Engineer: Let's get the two chains down first. The target is the damage-inducible protein DinB from Bacteria, possibly one domain of it: MQDQLLETWRIHNRINLYLLAAINPEALAACLTKKGRNVADQFAHLHNVRLMWLSVAAPDLVVGLEKIEKGTLLSPTELEFALAASGEAMEKLLQRGIDTGKIKGFKPNVTAFLGYVISHESHHRGQIMLTLKLAGQMVDKKVQFGMWEWGTR

The binder is a 73-residue minibinder, and this is its starting sequence: MKLTEDELVELIQRAFDRLDDDSDEDEVVEEILDLFREYDDEDGALEVLIAVVEDRDDDAEKVFYRVIDAAFQ

Predicted structure:
């Protein structure tokens, strides 16, 4: 049962990485609104919020992870590395939550925490997809459908 | 008498709104720590703090980490 919580997080993070890898690097600068986050900043935001939770609940797991400053020109590979690294740290946090029965700074339970962070990141992924569509930079339909193939990614 | 969750959200947002003006960062940090002591639900207060900070600027994030260091480490 606990293995399914960790597997769910791993799949979710691989879906984010799968999408990121398919985005044309030029589209990383696209914005939905002039004052909002561009696509790169949206992925960076996912990473930065993970670091906030790690800093509260497992400060040792945030050692060596760096916040991505807004407007930093990261390559797709640098964004992928950051999301993979913070994703691994979040997995370790989830394992600790399973072992101890709680995530410091969160209620009511570890399963709800998993749902909360996936919901938050999926919210921003929706904004990324809308931004790409309006910019004429949407990923191929194979990728669009592939994000829903949780048994494959 | 303890704060409600709605009151905590409002007071934390007002503290961060002052950070954008001439407010001393140290004063904002201390105000948030006082709110945490009054709220009497540490996990609830942390969730609210993260929710407020995540859509704000780098100055707000700096305050967040200072509050975490002072309150928990």
């Amino acid at each position: 049962m606990q293995d399914q919580l960790l597997e769910t997080w791993r799949i979710h993070n691989r879906i984010n990485l799968y999408l990121l890898a398919a985005i044309n690097p030029e589209a990383l600068a696209a914005c939905l609104t002039k004052k909002g986050r561009n696509v790169a900043d949206q992925f960076a935001h996912l990473h930065n919020v993970r670091l906030m939770w790690l800093s509260v609940a497992a400060p040792d797991l945030v050692v060596g992870l760096e916040k991505i400053e807004k407007g930093t020109l990261l390559s797709p590979t640098e964004l992928e590395f950051a999301l993979a690294a913070s994703g691994e740290a979040m997995e370790k946090l989830l394992q600790r939550g399973i072992d101890t029965g709680k995530i410091k700074g969160f209620k009511p339970n570890v399963t709800a925490f998993l749902g909360y962070v996936i919901s938050h990141e999926s919210h921003h992924r929706g904004q990324i997809m809308l931004t790409l569509k309006l910019a004429g930079q949407m990923v191929d339909k194979k990728v669009q459908f592939g994000m829903w193939e949780w048994g494959t990614r | 008498m303890k704060l409600t969750e709605d009151e905590l959200v409002e007071l934390i947002q007002r503290a961060f709104d002052r950070l954008d003006d001439d407010s001393d960062e140290d004063e904002v940090v201390e105000e948030i720590l006082d709110l945490f002591r009054e709220y009497d639900d540490e996990d609830g207060a942390l969730e609210v703090l993260i929710a407020v900070v995540e859509d704000r600027d780098d100055d707000a994030e700096k305050v967040f980490y200072r509050v975490i260091d002072a309150a928990f480490q």

Which part of the target is in play?

Analyst: Mostly a helical surface. Its greasy part includes the target's Leu51, Met52, Trp53, Val56 and Pro59. Beside that lie three histidines, His45, His120 and His124, and around the edge sit positive charges: Arg37, Lys67, Lys70, Lys104 and Lys107. The starting binder has no reliable predicted placement there, so its own contacts can't be read. Every structure and binding effect we discuss is inferred by computation, not observed in an experiment.

Engineer: Take the start as the baseline, then. The first mutant is p.Gly44Gln, near the beginning of the binder's helix 3. What does a longer, polar side chain do?

Analyst: Predicted binding is unchanged, so the baseline stays. Gly44 has no dependable placement to compare with, and Gln44 settles against nothing on the target. A polar side chain that finds no partner would be expected to add little.

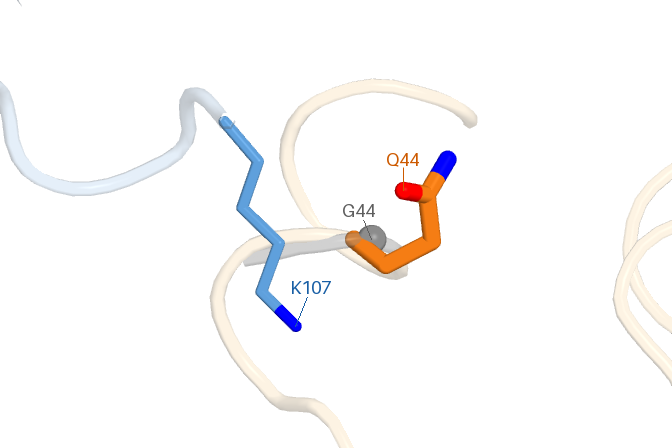
Close-up of p.Gly44Gln, with the old side chain in gray, the new one in orange and the target's Lys107 in blue. The close-ups each come from a single predicted structure, whose polar contacts are dashed; only those that persist from model to model count as bonds in the text.

Engineer: Now the other end of the chain: p.Gln73Leu, at the last residue, in the loop after helix 4. It trades a polar side chain for a greasy one.

Analyst: The substitution is predicted to be deleterious, by a plain margin, and is dropped. Neither Gln73 nor Leu73 is placed reliably, so the contacts offer no explanation.

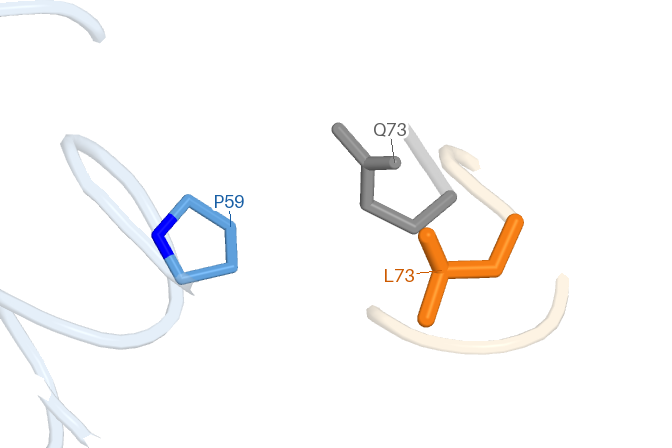
Close-up of p.Gln73Leu, with the target's Pro59 drawn.

Engineer: Back to position 44 with p.Gly44Glu. Does a negative charge behave differently from glutamine there?

Analyst: It is predicted to be neutral, and the baseline stands. The target has lysines in this region, so an acid might seem attractive, but the model doesn't place Glu44 with any confidence. No salt bridge can be claimed.

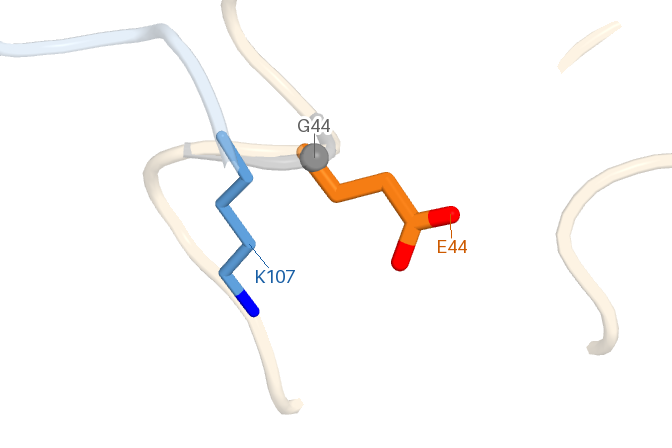
Close-up of p.Gly44Glu, with the target's Lys107 drawn.

Engineer: Next is a double mutant, p.Glu54Ala/p.Phe72Arg. One substitution removes an acid near the end of helix 3; the other puts a long positive side chain in place of an aromatic ring late in helix 4.

Analyst: Predicted binding is greatly improved, and this mutant becomes the baseline. The binder now has a readable pose. The backbone at Ala54 hydrogen-bonds to the target's Arg37, while the Arg72 side chain hydrogen-bonds to the backbone of the target's Ser55 and rests against Pro59. Arginine can form polar contacts that phenylalanine can't, which may help, but the two changes arrived together and the gain can't be divided between them.

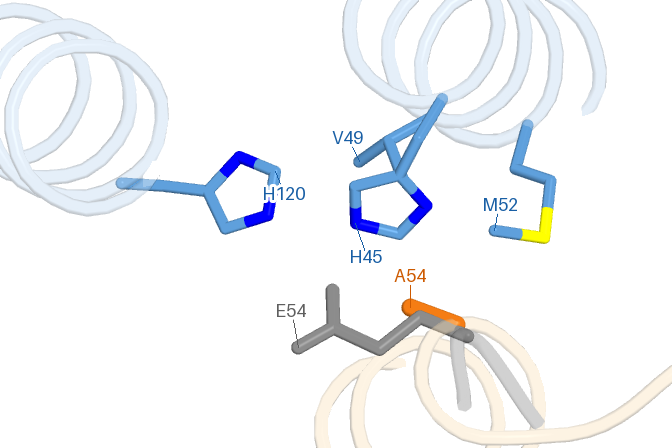
Close-up of p.Glu54Ala, with the target's His45, Val49, Met52 and His120 drawn.

Engineer: On that baseline, consider p.Asp43Glu/p.Gly44Tyr/p.Glu61His/p.Phe64His, two substitutions in helix 3 and two in helix 4. What were those residues doing?

Analyst: Predicted binding is sharply reduced, so the baseline is kept. There, Asp43 forms a salt bridge with the target's Lys102 and bonds to the backbone of Gly105, and Glu61 pairs with Lys67. Phe64 sits against Met52 and Val56, while Gly44 only grazes Lys107. In the mutant, none of the four replacements is placed reliably. Losing an acid that faces a lysine and a greasy ring that faces greasy residues plausibly hurts, though the four effects can't be separated.

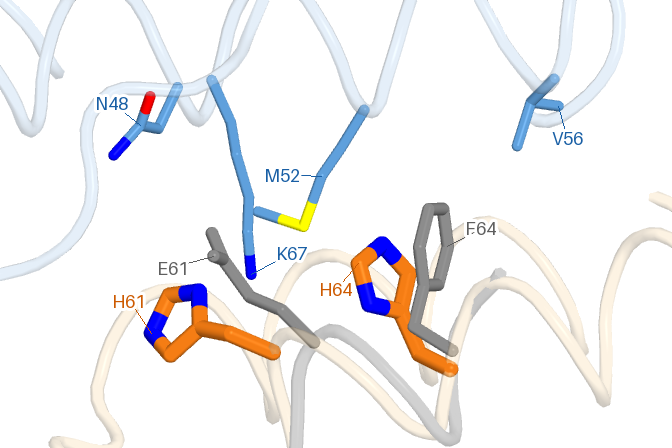
Close-up of p.Glu61His and p.Phe64His, laid onto the earlier design's pose, with the target's Asn48, Met52, Val56 and Lys67 drawn.

Engineer: Then p.Ala54Pro/p.Phe64Tyr/p.Ala71Leu/p.Arg72Phe. This one returns position 72 to phenylalanine and puts a proline in helix 3.

Analyst: The combination is predicted to be strongly deleterious, and it isn't carried forward. The baseline's backbone bond from Ala54 to the target's Arg37, Phe64's contact with Met52 and Val56, and Arg72's hold on Ser55 and Pro59 all lose their reliable placement. Ala71 had no lasting contact to lose. Proline fits poorly within a helix, which may contribute, but no single change can be blamed.

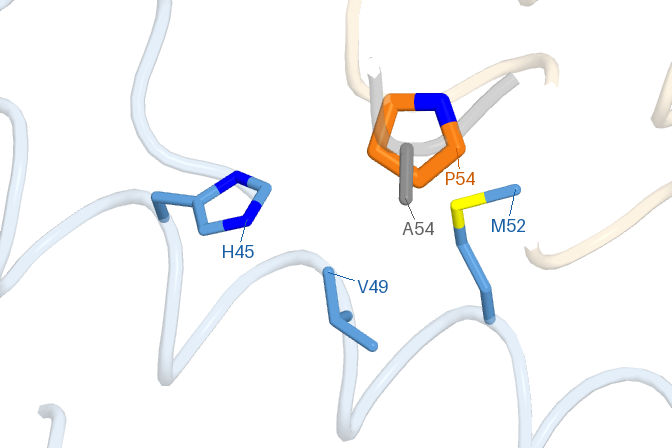
Close-up of p.Ala54Pro, with the target's His45, Val49 and Met52 drawn.

Engineer: A single substitution now: p.Glu47Tyr, in helix 3. Glu47 lies against the target's Trp53, so does an aromatic ring suit the spot better?

Analyst: Predicted binding is unchanged, and the baseline remains. Tyr47 keeps the contact with the target's Trp53 and adds Phe106 and Tyr116. An aromatic ring among aromatic residues looks sensible, yet the extra contact brings no predicted benefit.

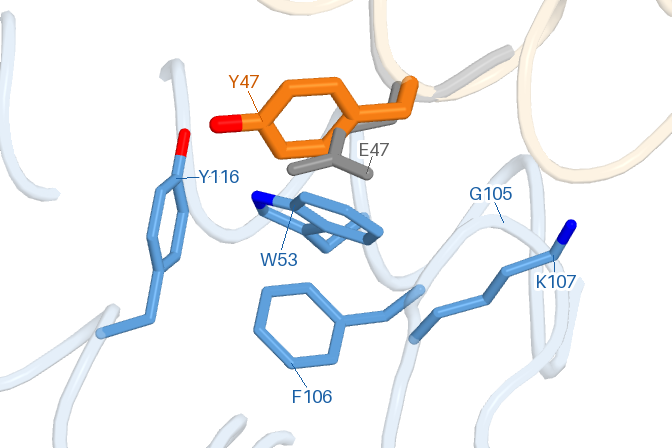
Close-up of p.Glu47Tyr, with the target's Trp53, Gly105, Phe106, Lys107 and Tyr116 drawn.

Engineer: The next mutant is p.Ala51Gln/p.Arg56Ser/p.Asp59Ala/p.Tyr65Trp. Only Tyr65, in helix 4, has a lasting contact beforehand, with the target's Ser55. What happens across the four?

Analyst: Predicted binding is improved, and this becomes the baseline. Trp65 now covers the target's Leu51, Met52, Ser55 and Lys67, Gln51 lies against Tyr116, and the backbone at Ser56 bonds to Arg37. Ala59 still touches nothing lasting. Elsewhere, the binder's Glu5 gains a salt bridge with the target's Lys107, and Glu47 reaches Gly105 and the backbone of Lys107. In exchange, the binder's Asp41 and Asp43 lose their salt bridges with Lys107 and Lys102, and Asp43 loses its bond to Gly105. Tryptophan's larger greasy surface may help, but the gain belongs to the set.

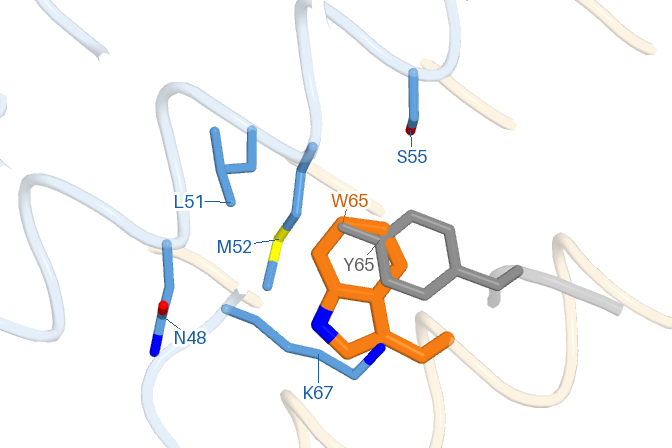
Close-up of p.Tyr65Trp, with the target's Asn48, Leu51, Met52, Ser55 and Lys67 drawn.

Engineer: On the new baseline, p.Glu47Asp/p.Ala54Gly makes two small trims in helix 3: a shorter acid, and alanine cut back to glycine.

Analyst: Predicted binding is sharply reduced, so neither is kept. In the baseline, the backbone at Ala54 now bonds to the target's His45, His120 and His124, and its side chain touches Val49 and His120. Glu47 lies against Trp53, Gly105 and Phe106. Neither replacement has a reliable placement. Glycine lacks alanine's methyl group and is more flexible, a possible cause, but this pair doesn't isolate it.

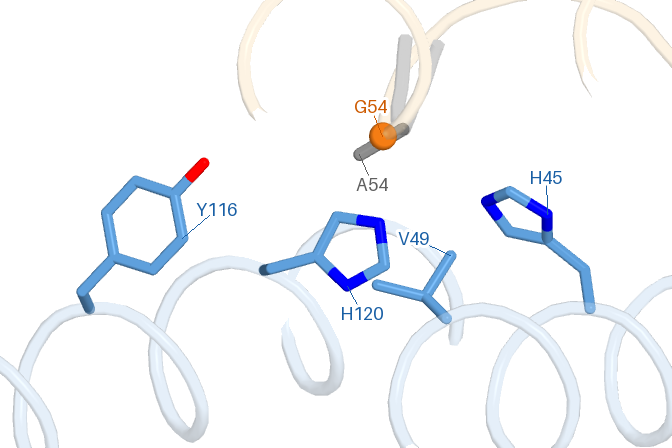
Close-up of p.Ala54Gly, with the target's His45, Val49, Tyr116 and His120 drawn.

Engineer: One residue earlier, p.Val53Ala shortens a greasy side chain that sits on the target's Met52. How much rides on that?

Analyst: A great deal: the substitution is predicted to be strongly deleterious, and the baseline stays. Ala53 has no dependable placement, so the contact with the target's Met52 can't be counted on. The likely reason is lost greasy bulk, and with only one change here, the effect belongs to position 53.

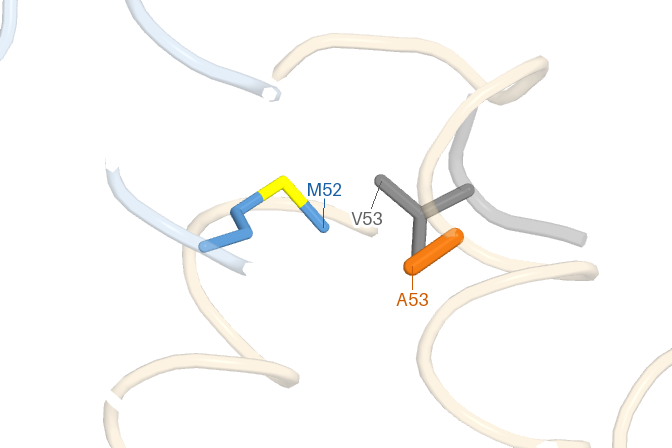
Close-up of p.Val53Ala, with the target's Met52 drawn.

Engineer: Position 47 again, alone this time: p.Glu47Gly. Glu47 has several contacts in this baseline, and glycine has no side chain to replace them.

Analyst: Predicted binding is greatly improved, and p.Glu47Gly joins the baseline. The contacts don't explain it. Glu47 touches the target's Trp53, Gly105 and Phe106 and bonds to the backbone of Lys107; Gly47 merely grazes Trp53 and Gly105. The useful lesson is that a longer contact list needn't mean stronger predicted binding.

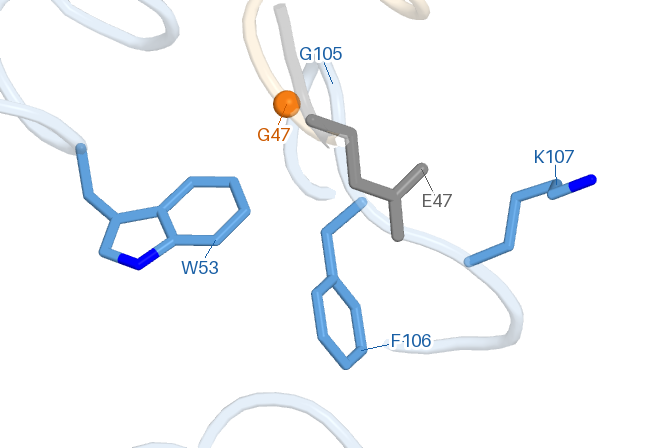
Close-up of p.Glu47Gly, with the target's Trp53, Gly105, Phe106 and Lys107 drawn.

Engineer: What about p.Glu31Ala, in helix 2? It removes a charge.

Analyst: It is predicted to be neutral, and the baseline is unaltered. Neither Glu31 nor Ala31 has a lasting contact with the target, which fits a position away from the interface.

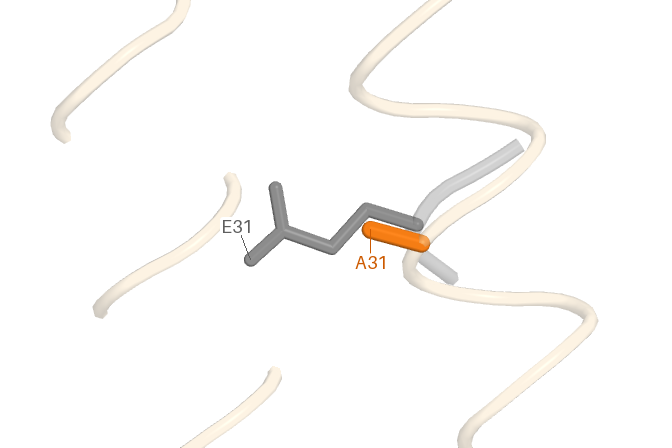
Close-up of p.Glu31Ala, with no target residue near enough to be drawn.

Engineer: The next mutant is p.Ile50Ser/p.Ala54Gly. Ile50 sits on the target's Met52, Trp53 and Val56, so this swaps a greasy side chain for a small polar one and trims position 54 as well.

Analyst: Predicted binding is sharply reduced, and the baseline holds. Ser50 keeps only the target's Trp53. Gly54 keeps its backbone bonds to His45 and His120, but loses the one to His124 and the side-chain contact with Val49 and His120. Serine is a weaker match for a greasy patch, a reasonable partial explanation, though the two losses are still entangled.

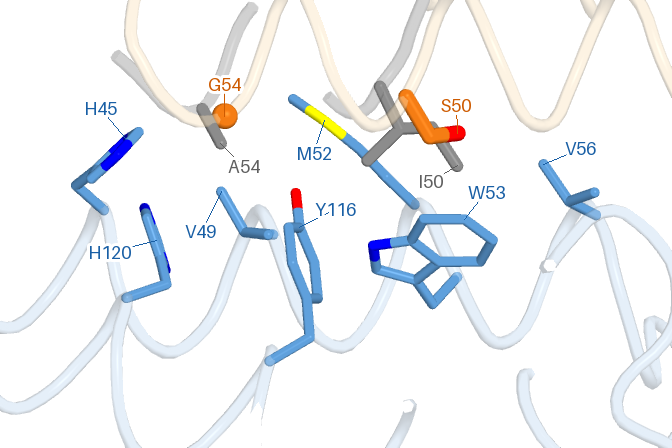
Close-up of p.Ala54Gly and p.Ile50Ser, with the target's His45, Val49, Met52, Trp53, Val56, Tyr116 and His120 drawn.

Engineer: Then p.Asp43Glu/p.Leu46Phe/p.Trp65Tyr/p.Arg72Lys. Each residue is replaced by a broadly similar one. Does that preserve the interface?

Analyst: Not fully: the combination is predicted to be plainly deleterious and is set aside. Glu43 keeps its contact with the target's Lys104 and gains a salt bridge with Lys102, and Phe46 still meets Val56. Tyr65, however, gives up Leu51 while keeping Met52 and Lys67, and Lys72 loses the bond to Ser55's backbone. The binder's Asp55 also loses its hydrogen bond to the target's His123. These lost contacts may outweigh the new salt bridge, but the individual shares are unknown.

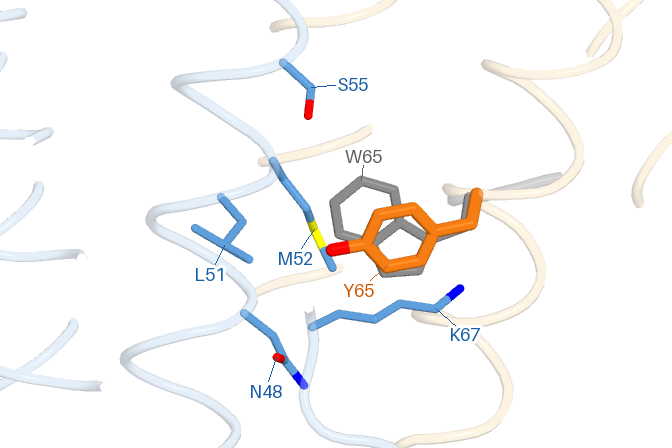
Close-up of p.Trp65Tyr, with the target's Asn48, Leu51, Met52, Ser55 and Lys67 drawn.

Engineer: p.Gly44Gln comes up again, now on a baseline with a readable pose, where Gly44 just brushes the target's Gly105. Does it matter here?

Analyst: Predicted binding is unchanged, and Gly44 stays. Gln44 does rest against the target's Gly105 and Lys107, so it finds more contact than before. That contact appears to be worth little.

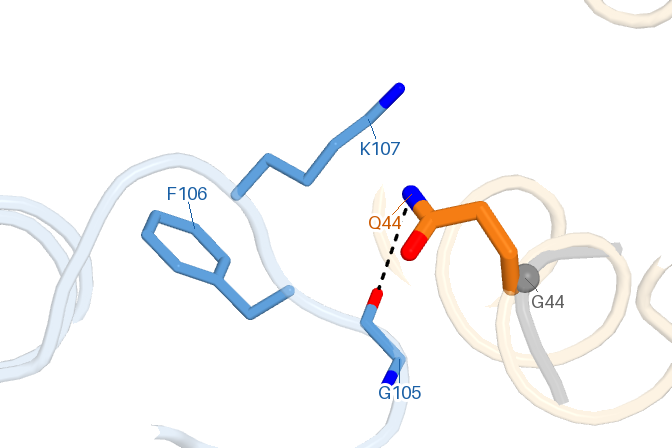
Close-up of p.Gly44Gln, with the target's Gly105, Phe106 and Lys107 drawn.

Engineer: Pair it with a loop change, p.Gly44Gln/p.Asp57Gly. Asp57 is an acid lightly touching the target's Arg37.

Analyst: The pair is predicted to be neutral, and the baseline carries on. Gln44 makes the same contacts with the target's Gly105 and Lys107, and Gly57 touches Arg37 as lightly as Asp57 did. Asp57 has no salt bridge to lose, which fits the flat result.

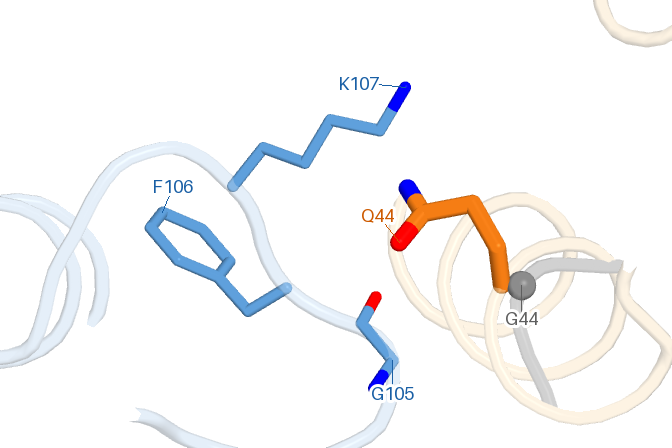
Close-up of p.Gly44Gln, with the target's Gly105, Phe106 and Lys107 drawn.

Engineer: And p.Gly44Gln/p.Asp58Tyr? At the start of helix 4, Asp58 has salt bridges with the target's Arg37 and Lys70, so that looks like more to give up.

Analyst: Even so, predicted binding is unchanged, and the baseline is retained. Tyr58 loses both salt bridges but lies against the target's Asp41 and Lys70. Asp58 had also sat close to Asp41, an unfavorable pairing of like charges. Relief from that repulsion may offset the lost attraction.

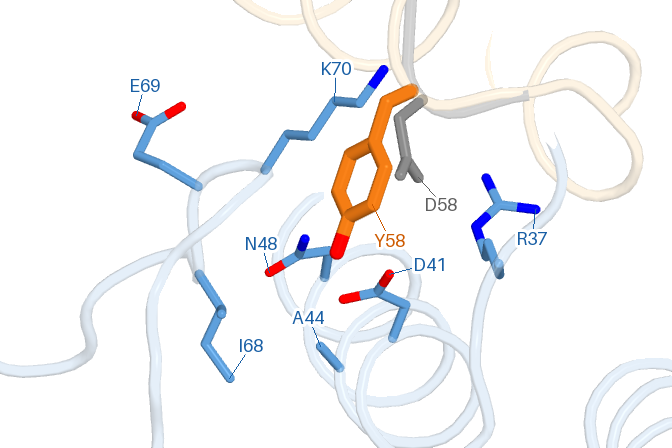
Close-up of p.Asp58Tyr, with the target's Arg37, Asp41, Ala44, Asn48, Ile68, Glu69 and Lys70 drawn.

Engineer: Now p.Leu46Phe/p.Gln51Thr/p.Glu61Ala/p.Phe64Asp. It removes one acid from helix 4 and introduces another where Phe64 meets the target's Met52 and Val56.

Analyst: Predicted binding is sharply reduced, and the baseline is unchanged. There, Glu61 pairs with the target's Arg37, hydrogen-bonds to His45 and Asn48, and touches Met52. Gln51 meets Trp53 and Tyr116, and Leu46 meets Val56. None of the four replacements is reliably placed. A charged Asp64 is a poor match for a greasy patch, a likely contributor, but the mutant can't apportion the loss.

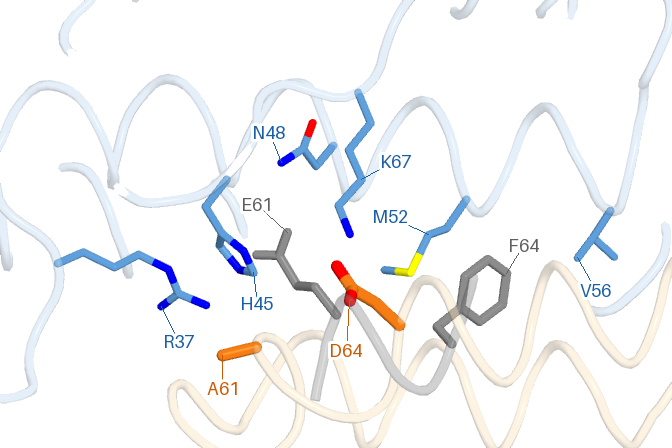
Close-up of p.Glu61Ala and p.Phe64Asp, with the target's Arg37, His45, Asn48, Met52, Val56 and Lys67 drawn.

Engineer: Which design comes out best overall, and what does it carry?

Analyst: The baseline set by p.Glu47Gly. Relative to the start it is p.Glu47Gly/p.Ala51Gln/p.Glu54Ala/p.Arg56Ser/p.Asp59Ala/p.Tyr65Trp/p.Phe72Arg. Its predicted binding is far better than the start's, and its modelled interface is confident. The full sequence is: MKLTEDELVELIQRAFDRLDDDSDEDEVVEEILDLFREYDDEDGALGVLIQVVADSDDAAEKVFWRVIDAARQ

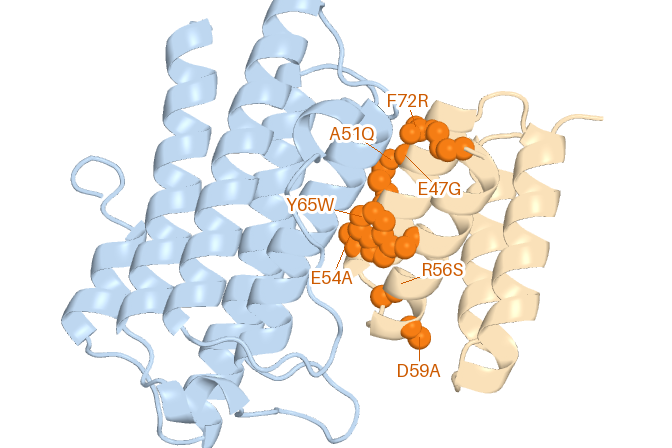
The whole final complex, with the target in pale blue, the binder in pale orange and the side chains that differ from the start as orange spheres.

Engineer: So what does this target want from a binder?

Analyst: The predictions favor a greasy core spanning helices 3 and 4, facing the target's Met52, Trp53 and Val56. Val53 has the clearest support, because trimming it alone is predicted to cost a lot. Ile50, Phe64 and Trp65 fit the same pattern, with Leu46 at its edge, but their replacements were always tested in company.

Engineer: And position 54?

Analyst: Keep it small, with alanine the best choice seen. Its backbone meets the target's three histidines. Proline and glycine appear only in mutants with large predicted losses, always alongside other changes, so the warning is strong but not isolated.

Engineer: Where do polar and charged side chains belong?

Analyst: Around the rim. Glu61 suits the target's Arg37, His45 and Asn48, and Arg72 suits the backbone of Ser55; both are favored, though only from combined changes. Glu5 and Asp43 lie near target lysines, but their own value is unproven. Asp58 seems replaceable by tyrosine, at least alongside Gln44.

Engineer: What should be avoided?

Analyst: Avoid shrinking Val53, and be wary of putting polar or charged groups into the greasy core. Don't fill position 47 just to gain contacts: glycine is predicted to be much better than glutamate there, for reasons the contacts don't show. Glutamine at 44 and alanine at 31 change little, so the predictions favor spending effort on the core first.